# Design review: an antibody Fv against bacterial thioredoxin

The starting design is an antibody Fv that sits over the active-site region of bacterial thioredoxin. All structures and outcomes here are computed predictions, and none has been checked by experiment.

Target sequence: MSDKIANLTNDTFKSTISSATPTLVDFWAPWCGPCKAIAPILEELATELDGKVKITKVNVDDNDAISAEYGIRAIPTMLLFKGGQLVEQFVGMQPKASLKEKLLAKI

Starting design: VH: EVQLVQSGGDLVQPGGSLRLSCAVSGFTISKASMTWVRQAPGRGLEWVSLIYRGGFIYYADSVKGRFTISRDNSKNTLYLQMNSLRVEDTAVYYCARLDGDESLSTMLDYWGQGTLVTVSS VL: DIQMTQSPSALSASVGDRVTITCQASQDVILGVNWYQQKPGKAPKLLIYDTDKLQTGVPSRFSGGGSGTDFTFTISSLQPEDIATYYCHQDDFDPMTFGQGTKVELK

Structure prediction before any mutation:
């Protein structure tokens, strides 16, 4: 069980991505196998990148307005925000080392 | 009682088209994830296409651009539209329900009876 | 793509024998594998999900195990109605994939 990854909703999404700390948002669903398979990777990165990148999740089953706003057409999809602006997108399964390298390059 | 009843299999010539149907009962198709899996004669199982209950759609590379998965929620029916058919598309086609809990692997818990598609000149 | 390799491809055994089938993934499977039974002329039937959990109505002589890249499926005492082809399956990585199958025949 992890306390480091916040589950964002329609009410908390905008304020969270507006933070000065870069924020990665994982769009996922419980019926999506690859989405569940990447979860351990994100848990490790949340610990390793604590203070540098905030890692969060949006369940697309419960928050379709957010998914529609950002044109999410495939899951898992991760969006990286800096100061409320979208700066990078990662579609599909991502190897941990590659994802970590790309995140560090964009902070 | 969950049932998946398939129809639409036929003998077609290369380049032809065919639409497969999978009528479901015992659950609401709009709240389910559905998949098509095929099996060439004497061969193993090959995934073809998937529609997640949220409407996300995926295709195997071998059929992308030629096949279209869809569903009609009012008829509780899944479809596979197959265009530009090739001899190597010859197979029994199965529809199946994709299921799984948040913490468990995803599996195909219910399958249709299969329908044969033969592509031959 | 993850390749799932089953061993053996075929086997012959007597009623009452213990039958073991292995499935090796080309990469670690994080959530687990599923096993399906396909009798001649019939649709596949789910027997085991999440590596070691029996589907409702499946006899207890069927079992599964393993982790990482190496998974096993066992029939503790082969019965005549168990003559079938067995497939392992993963959906941790897109696309989902099946093993090539193991045909079980009577000696």
């Amino acid at each position: 069980m992890s306390d480091k990854i916040a589950n964002l909703t329609n009410d908390t999404f905008k304020s969270t991505i507006s933070s000065a700390t870069p924020t990665l948002v994982d769009f996922w669903a419980p019926w999506c196998g690859p989405c569940k398979a990447i979860a351990p990777i994100l848990e490790e990165l949340a610990t390793e990148l604590d203070g540098k990148v905030k890692i969060t999740k949006v369940n697309v089953d419960d928050n379709d307005a957010i998914s529609a706003e950002y044109g999410i057409r495939a899951i898992p999809t991760m969006l990286l925000f800096k100061g409320g602006q979208l700066v990078e997108q990662f579609v599909g399964m991502q190897p941990k080392a590659s994802l970590k390298e790309k995140l560090l390059a964009k902070i | 009682e969950v049932q998946l009843v398939q129809s639409g299999g036929d003998l077609v010539q290369p380049g032809g088209s065919l639409r497969l149907s999978c009528a479901v009962s015992g659950f609401t198709i709009s709240k389910a994830s559905m998949t098509w899996v095929r099996q060439a004669p004497g061969r193993g199982l090959e995934w073809v296409s998937l529609i997640y209950r949220g409407g996300f759609i995926y295709y195997a590379d071998s059929v992308k651009g030629r096949f279209t998965i869809s569903r009609d929620n009012s008829k509780n029916t899944l479809y596979l539209q197959m265009n530009s058919l090739r001899v190597e598309d010859t197979a029994v086609y199965y529809c199946a329900r994709l299921d799984g809990d948040e913490s468990l692997s995803t599996m195909l818990d219910y399958w249709g009876q299969g329908t044969l598609v033969t592509v031959s000149s | 793509d993850i390749q799932m390799t089953q061993s053996p491809s075929a086997l012959s055994a007597s009623v009452g024998d213990r039958v073991t089938i292995t499935c090796q993934a080309s990469q670690d499977v994080i959530l687990g594998v599923n096993w399906y039974q396909q009798k001649p002329g019939k649709a596949p039937k789910l027997l085991i999900y999440d590596t070691d959990k029996l589907q409702t109505g499946v006899p207890s002589r069927f079992s599964g195990g393993g982790s990482g890249t190496d998974f096993t499926f066992t029939i503790s005492s082969l019965q005549p109605e168990d003559i079938a082809t067995y497939y392992c399956h993963q959906d941790d990585f897109d696309p989902m994939t099946f093993g090539q199958g193991t045909k079980v025949e009577l000696k």

Binder residues are marked HC (heavy chain) or LC (light chain), and unmarked residues are the target's. Numbering is sequential along each chain.

In CDR-H2, HC Y52, HC F56 and HC Y58 cover a largely nonpolar patch around W31, A74 and I75, while HC R53 forms a salt bridge with D61. CDR-H3 hydrogen-bonds to K36, and the light chain rests against helix residues P34, K36 and A37 and loop residue M93. Each candidate is built on and compared with the reference, the best design so far.

## HC R to I at position 53 and F to Q at position 56

HC R53 touches W31 and pairs with D61, while HC F56 nestles among W31, V60 and I72 through I75. Upon these swaps, the complex is predicted to form far less readily, and no reliable pose emerges. Losing a salt bridge and a broad aromatic contact together probably explains this.

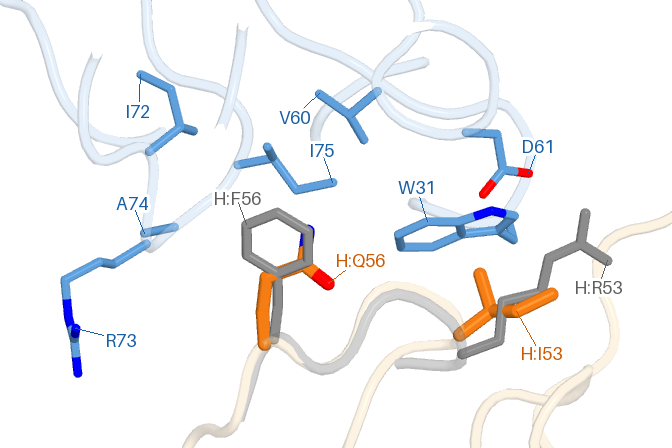
HC R53 to I and F56 to Q are overlaid on the earlier pose, with old side chains gray, new ones orange and target residues, including W31, D61 and I75, blue. Only one of the repeated predictions is pictured each time, with dashes for its possible hydrogen bonds; the text counts only contacts that most of the models share.

## HC Y to H at position 58 and D to S at position 101

HC Y58 lies against A74 and hydrogen-bonds to the I75 backbone, and the HC D101 backbone bonds to K36. With these swaps, the candidate likely ranks above the reference in predicted binding, and it becomes the reference.

HC H58 keeps both contacts, while HC S101 has no steady partner. K36 gains backbone bonds from HC G100 and HC S103 but loses its bond to HC T106. HC Y52 reaches I75, as HC E102 leaves W28 and LC I30 leaves A37. The rearrangement around K36 may help, though neither swap is isolated.

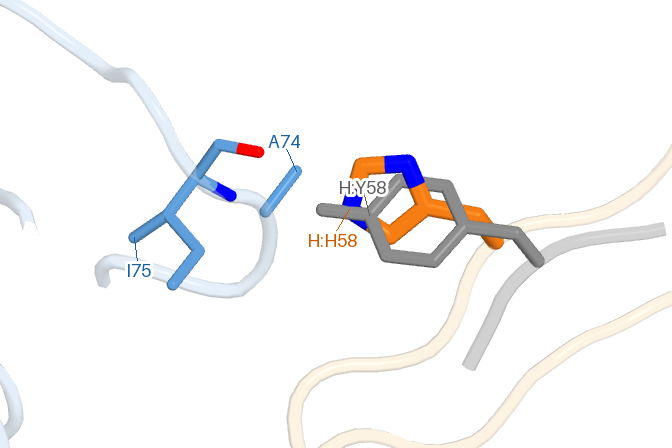
HC Y58 to H is shown beside A74 and I75.

## HC Y to R at position 52

HC Y52 presses against W31, C32 and I75. Following this swap, the target is expected to be bound far worse than by the reference. The binder cannot be placed with confidence, plausibly because a flexible, charged side chain replaces a ring on a nonpolar surface.

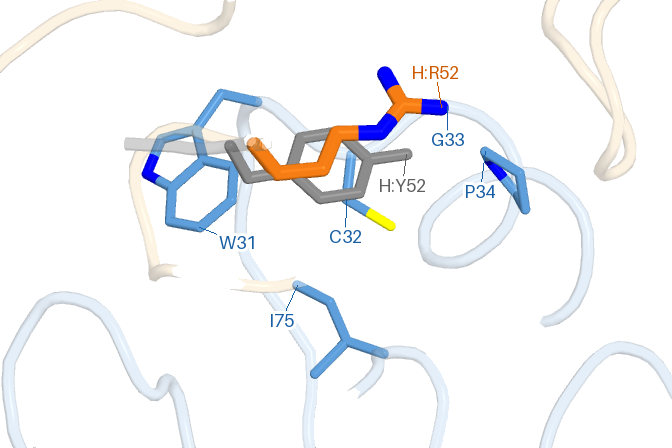
HC Y52 to R is overlaid on the earlier pose near W31, C32 and I75.

## HC Y to F at position 52 and F to W at position 56

Both original rings touch W31 and I75, and HC F56 also reaches V60. Here the swaps sharply lower predicted binding, leaving the pose uncertain. The larger ring may not fit, or the lost hydroxyl may matter.

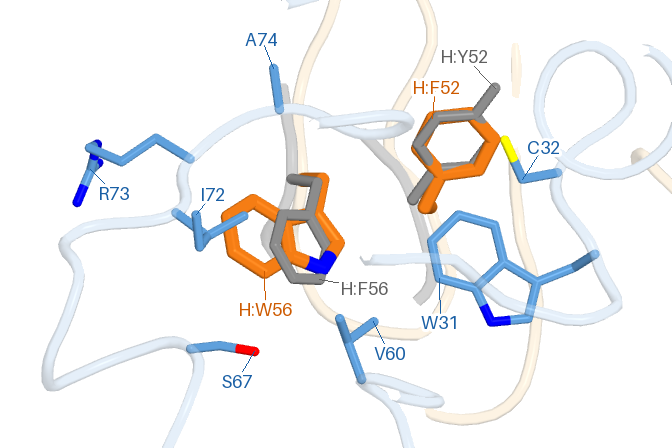
HC Y52 to F and F56 to W appear with W31, C32, V60 and I72.

## HC Y to H at position 52 and F to W at position 56

The same rings on W31 and I75 change, this time with histidine at HC position 52. After these swaps, the binder is modelled as holding the target far more loosely than the reference does. No dependable pose results. Tryptophan's bulk is again a suspect, alongside histidine's polarity.

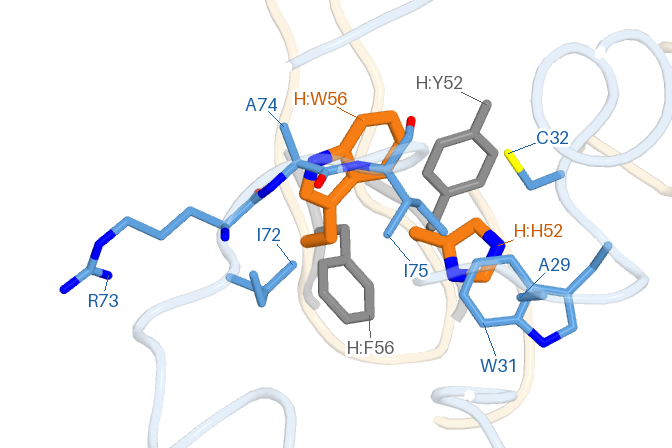
HC Y52 to H and F56 to W are overlaid on the earlier pose near W31, C32 and I75.

## HC Y to V at position 52 and S to T at position 105

HC Y52 covers W31, C32 and I75, whereas HC S105 only grazes K36. The predicted verdict is strongly destabilizing for binding. The pose is unresolved, but valine is probably too short to stand in for the ring.

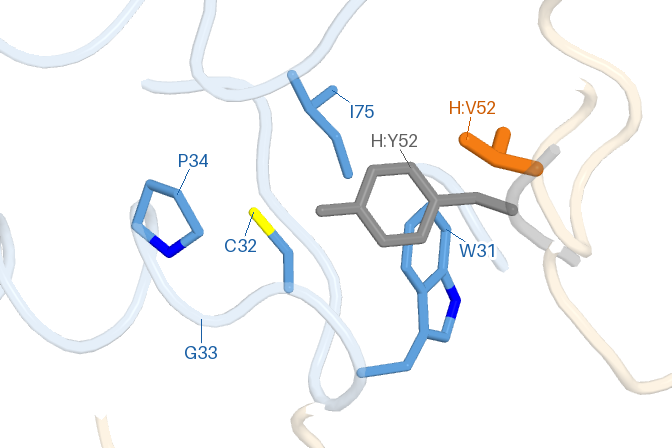
HC Y52 to V is shown with W31, C32 and I75.

## HC Y to F at position 52 and LC D to F at position 94

HC Y52 meets W31, C32 and I75, and LC D94 brushes P34. Upon these swaps, the complex is predicted to form less readily.

HC F52 retains the ring's contacts, LC F94 settles against P34, and LC L31 gains G33, so the contacts do not explain the decline. The surviving pose does suggest that HC W56 contributes to the trouble in its earlier pairing with HC F52.

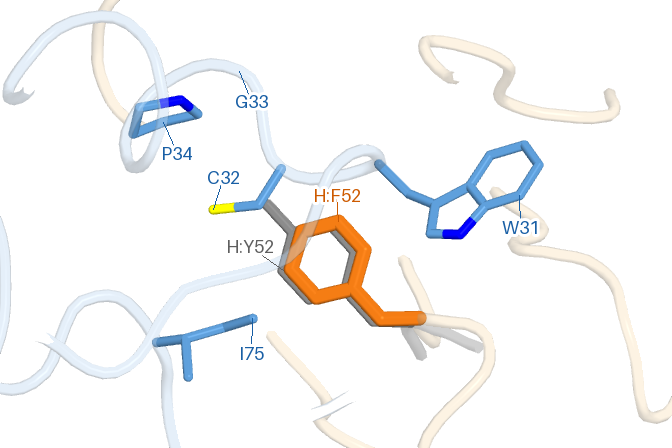
HC Y52 to F appears beside W31, C32 and I75.

## HC G to I at position 100 and LC L to H at position 31

The HC G100 backbone bonds to K36, and LC L31 leans on K36 and A37. With these swaps, the candidate likely ranks far below the reference in predicted binding. It has no convincing pose. A branched side chain may distort CDR-H3, and histidine may suit the helix surface less than leucine.

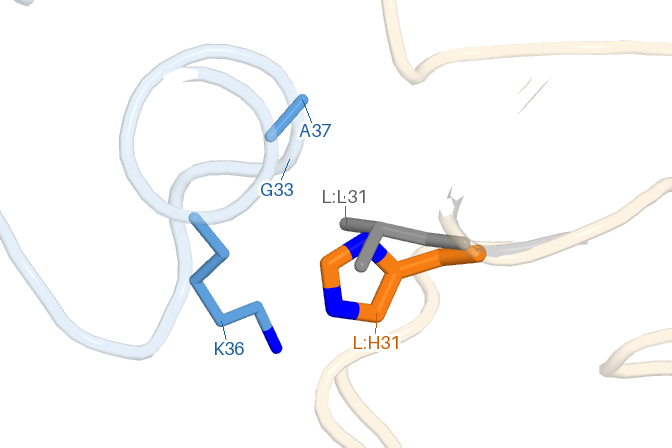
LC L31 to H is overlaid on the earlier pose beside G33, K36 and A37.

## HC S to G at position 105 and T to D at 106; LC D to I at 91 and D to N at 94

The original contacts are all light: HC S105 with K36, HC T106 with W31 through G33, LC D91 with G33 and P34, and LC D94 with P34. Following these swaps, the target is expected to be bound worse than by the reference.

HC D106 gains a hydrogen bond to the G33 backbone, while the other new residues make little contact. HC R53 loses its salt bridge with D61, which may outweigh that gain.

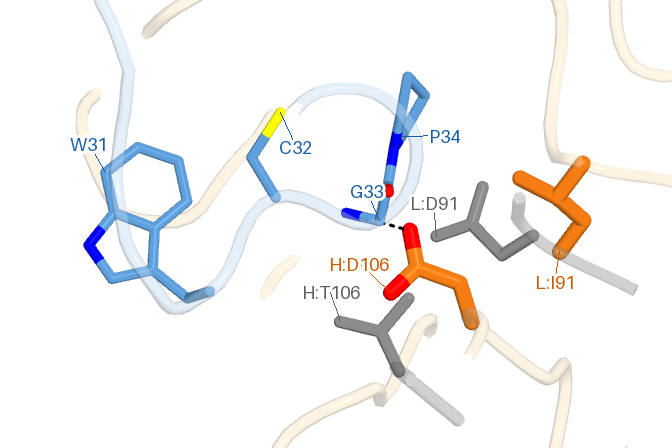
HC T106 to D and LC D91 to I are shown with W31 through P34.

## HC Y to L at position 52, R to M at 53 and T to Y at 106; LC L to V at 31

HC Y52 and HC R53 both meet W31, and the latter pairs with D61. HC T106 skims W31 through G33, and LC L31 contacts K36 and A37. Here the swaps greatly lower computed binding, and no trustworthy pose remains. Removing both ring and charge from CDR-H2 is a plausible cause, though the other swaps may contribute.

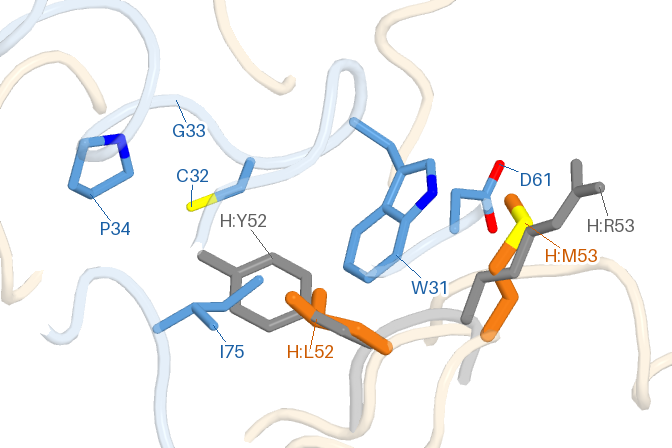
HC Y52 to L and R53 to M are overlaid on the earlier pose near W31, D61 and I75.

## HC Y to D at position 52 and H to N at position 58

HC Y52 lies on W31, C32 and I75, while HC H58 touches A74 and bonds to the I75 backbone. After these swaps, the binder is predicted to hold the target far more loosely than the reference does. Its placement is uncertain, perhaps because burying a carboxylate against this patch is costly.

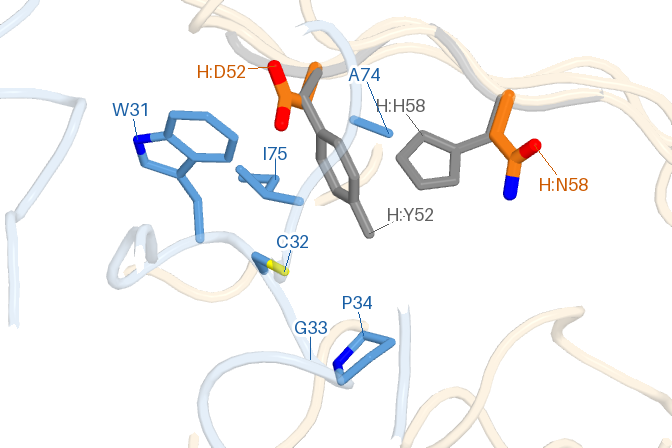
HC Y52 to D and H58 to N are overlaid on the earlier pose near W31, A74 and I75.

## HC G to D at position 55, H to Y at 58, L to R at 104 and M to Y at 107

HC G55 and HC M107 have no steady target contact. HC H58 engages A74 and I75, and the HC L104 backbone bonds to K36. The predicted verdict is stabilizing for binding, and all four swaps pass into the reference.

The new residues repeat the old contact pattern, and LC L31 adds G33. These contacts leave the gain largely unexplained, and no single swap can be credited.

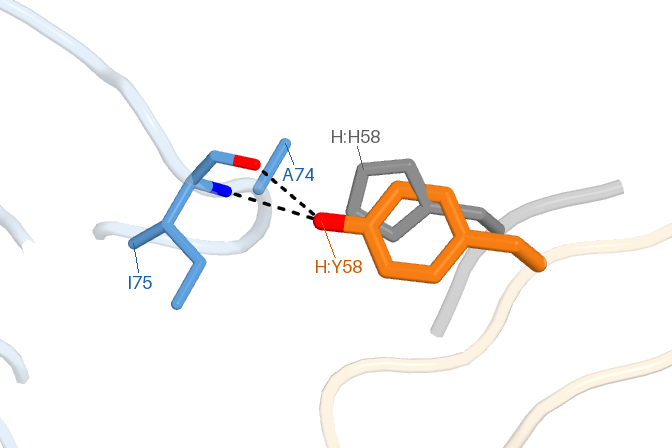
HC H58 to Y is shown beside A74 and I75.

## LC L to V at position 31 and D to M at position 91

LC L31 spans G33, K36 and A37, while LC D91 grazes G33 and P34. Upon these swaps, the complex is predicted to form less readily.

LC V31 reaches only A37, and LC M91 stays marginal. K36 trades its bond with HC R104 for bonds with HC S105 and HC T106, and the latter stops resting on G33. Valine's shorter reach may account for the loss.

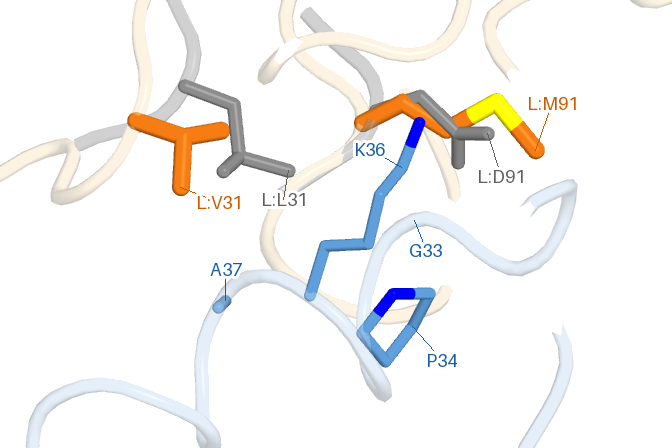
LC L31 to V and D91 to M appear with G33, P34, K36 and A37.

## HC D to G at position 55, S to E at 101, R to L at 104 and Y to L at 107

HC S101 brushes P30 and W31, the HC R104 backbone bonds to K36, and the other two lack steady contacts. With these swaps, the candidate likely ranks far below the reference in predicted binding.

HC L104 keeps the backbone bond, and HC T106 exchanges packing for a hydrogen bond at G33. HC E101 lands close to D61, so repulsion between acids is a likely contributor, although the candidate also undoes much of the last accepted set.

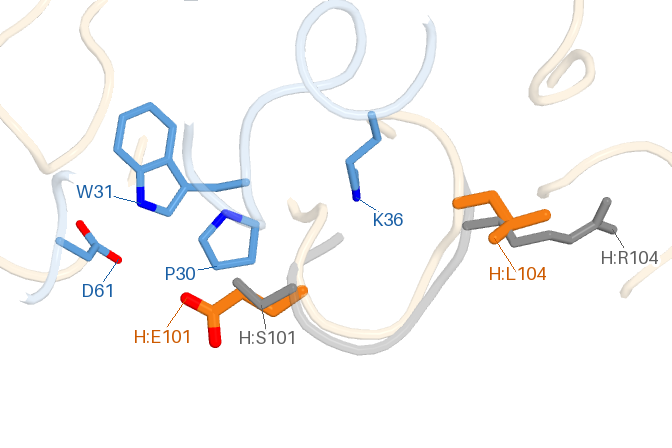
HC S101 to E and R104 to L are shown with P30, W31, K36 and D61.

## LC D to A at position 92

LC D92 sits against A37. Following this swap, the target is expected to be bound better than by the reference, and the swap is kept.

LC A92 lightly touches G33, P34, A37 and M93, while HC R104 loses its bond to K36. The benefit probably comes from removing a charge beside a nonpolar surface.

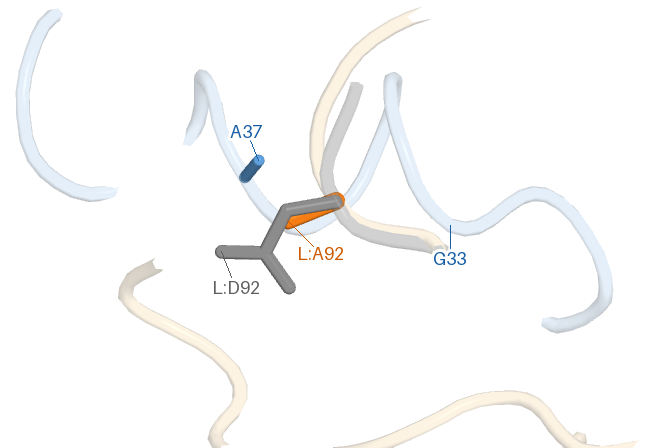
LC D92 to A appears beside G33 and A37.

## HC Y to M at position 58

HC Y58 rests on A74 and bonds to the I75 backbone. Here the swap lowers predicted binding. HC M58 only skims A74 and loses the hydrogen bond. Tyrosine and histidine each make both contacts, which suggests that this site prefers a ring with a polar group.

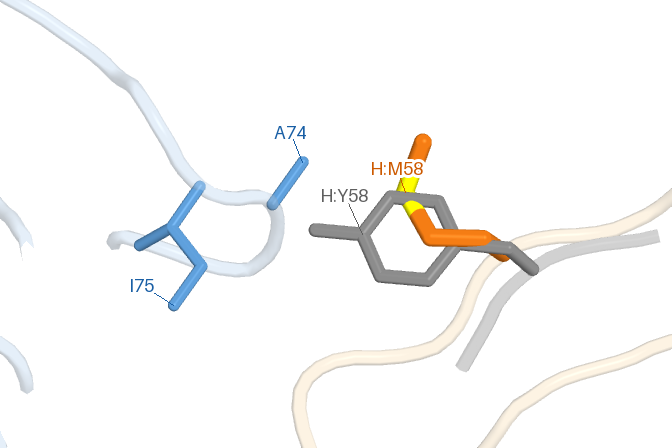
HC Y58 to M is shown with A74 and I75.

## LC L to I at position 31

LC L31 lies across G33, K36 and A37. After this swap, the binder is modelled as holding the target about as tightly as the reference, which stays unchanged. LC I31 makes the same contacts, presumably because it matches leucine in size and hydrophobicity.

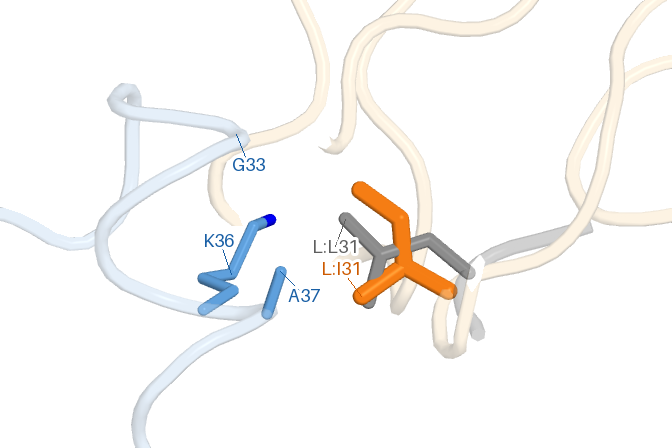
LC L31 to I appears with G33, K36 and A37.

## The resulting design and what the predictions favor

The best design is the candidate that introduces LC A92. It also carries HC D55, HC S101, HC R104 and HC Y107, with HC position 58 back at tyrosine. Its modelled interface is confident, and its predicted binding is far better than that of the starting design.

Final design: VH: EVQLVQSGGDLVQPGGSLRLSCAVSGFTISKASMTWVRQAPGRGLEWVSLIYRGDFIYYADSVKGRFTISRDNSKNTLYLQMNSLRVEDTAVYYCARLDGSESRSTYLDYWGQGTLVTVSS VL: DIQMTQSPSALSASVGDRVTITCQASQDVILGVNWYQQKPGKAPKLLIYDTDKLQTGVPSRFSGGGSGTDFTFTISSLQPEDIATYYCHQDAFDPMTFGQGTKVELK

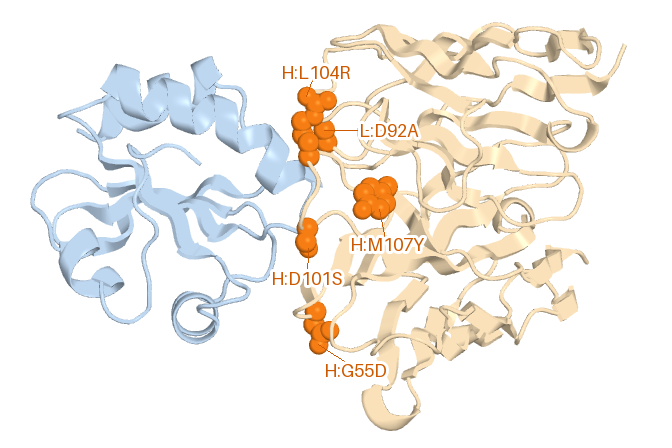
The final complex shows the target in pale blue and the binder in pale orange, with side chains that differ from the start as orange spheres.

The predictions favor an aromatic CDR-H2 over the W31 and I75 patch: tyrosine at HC 52, phenylalanine at HC 56, and a hydrogen-bonding ring, tyrosine or histidine, at HC 58. Beside them, HC R53 supplies a positive partner for D61. Every candidate altering HC 52, 53 or 56 fares worse, although only arginine at HC 52 is tested alone.

Along the helix, the predictions favor CDR-H3 backbone bonds to K36 from HC G100 and HC S103, leucine or isoleucine at LC 31, and a small, uncharged residue at LC 92, with LC F93 covering M93. They argue against charge at HC 52 and methionine at HC 58. With less certainty, because these swaps come in groups, they also disfavor tryptophan at HC 56, bulk at HC 100, a shorter or polar residue at LC 31, and an acid at HC 101 near D61.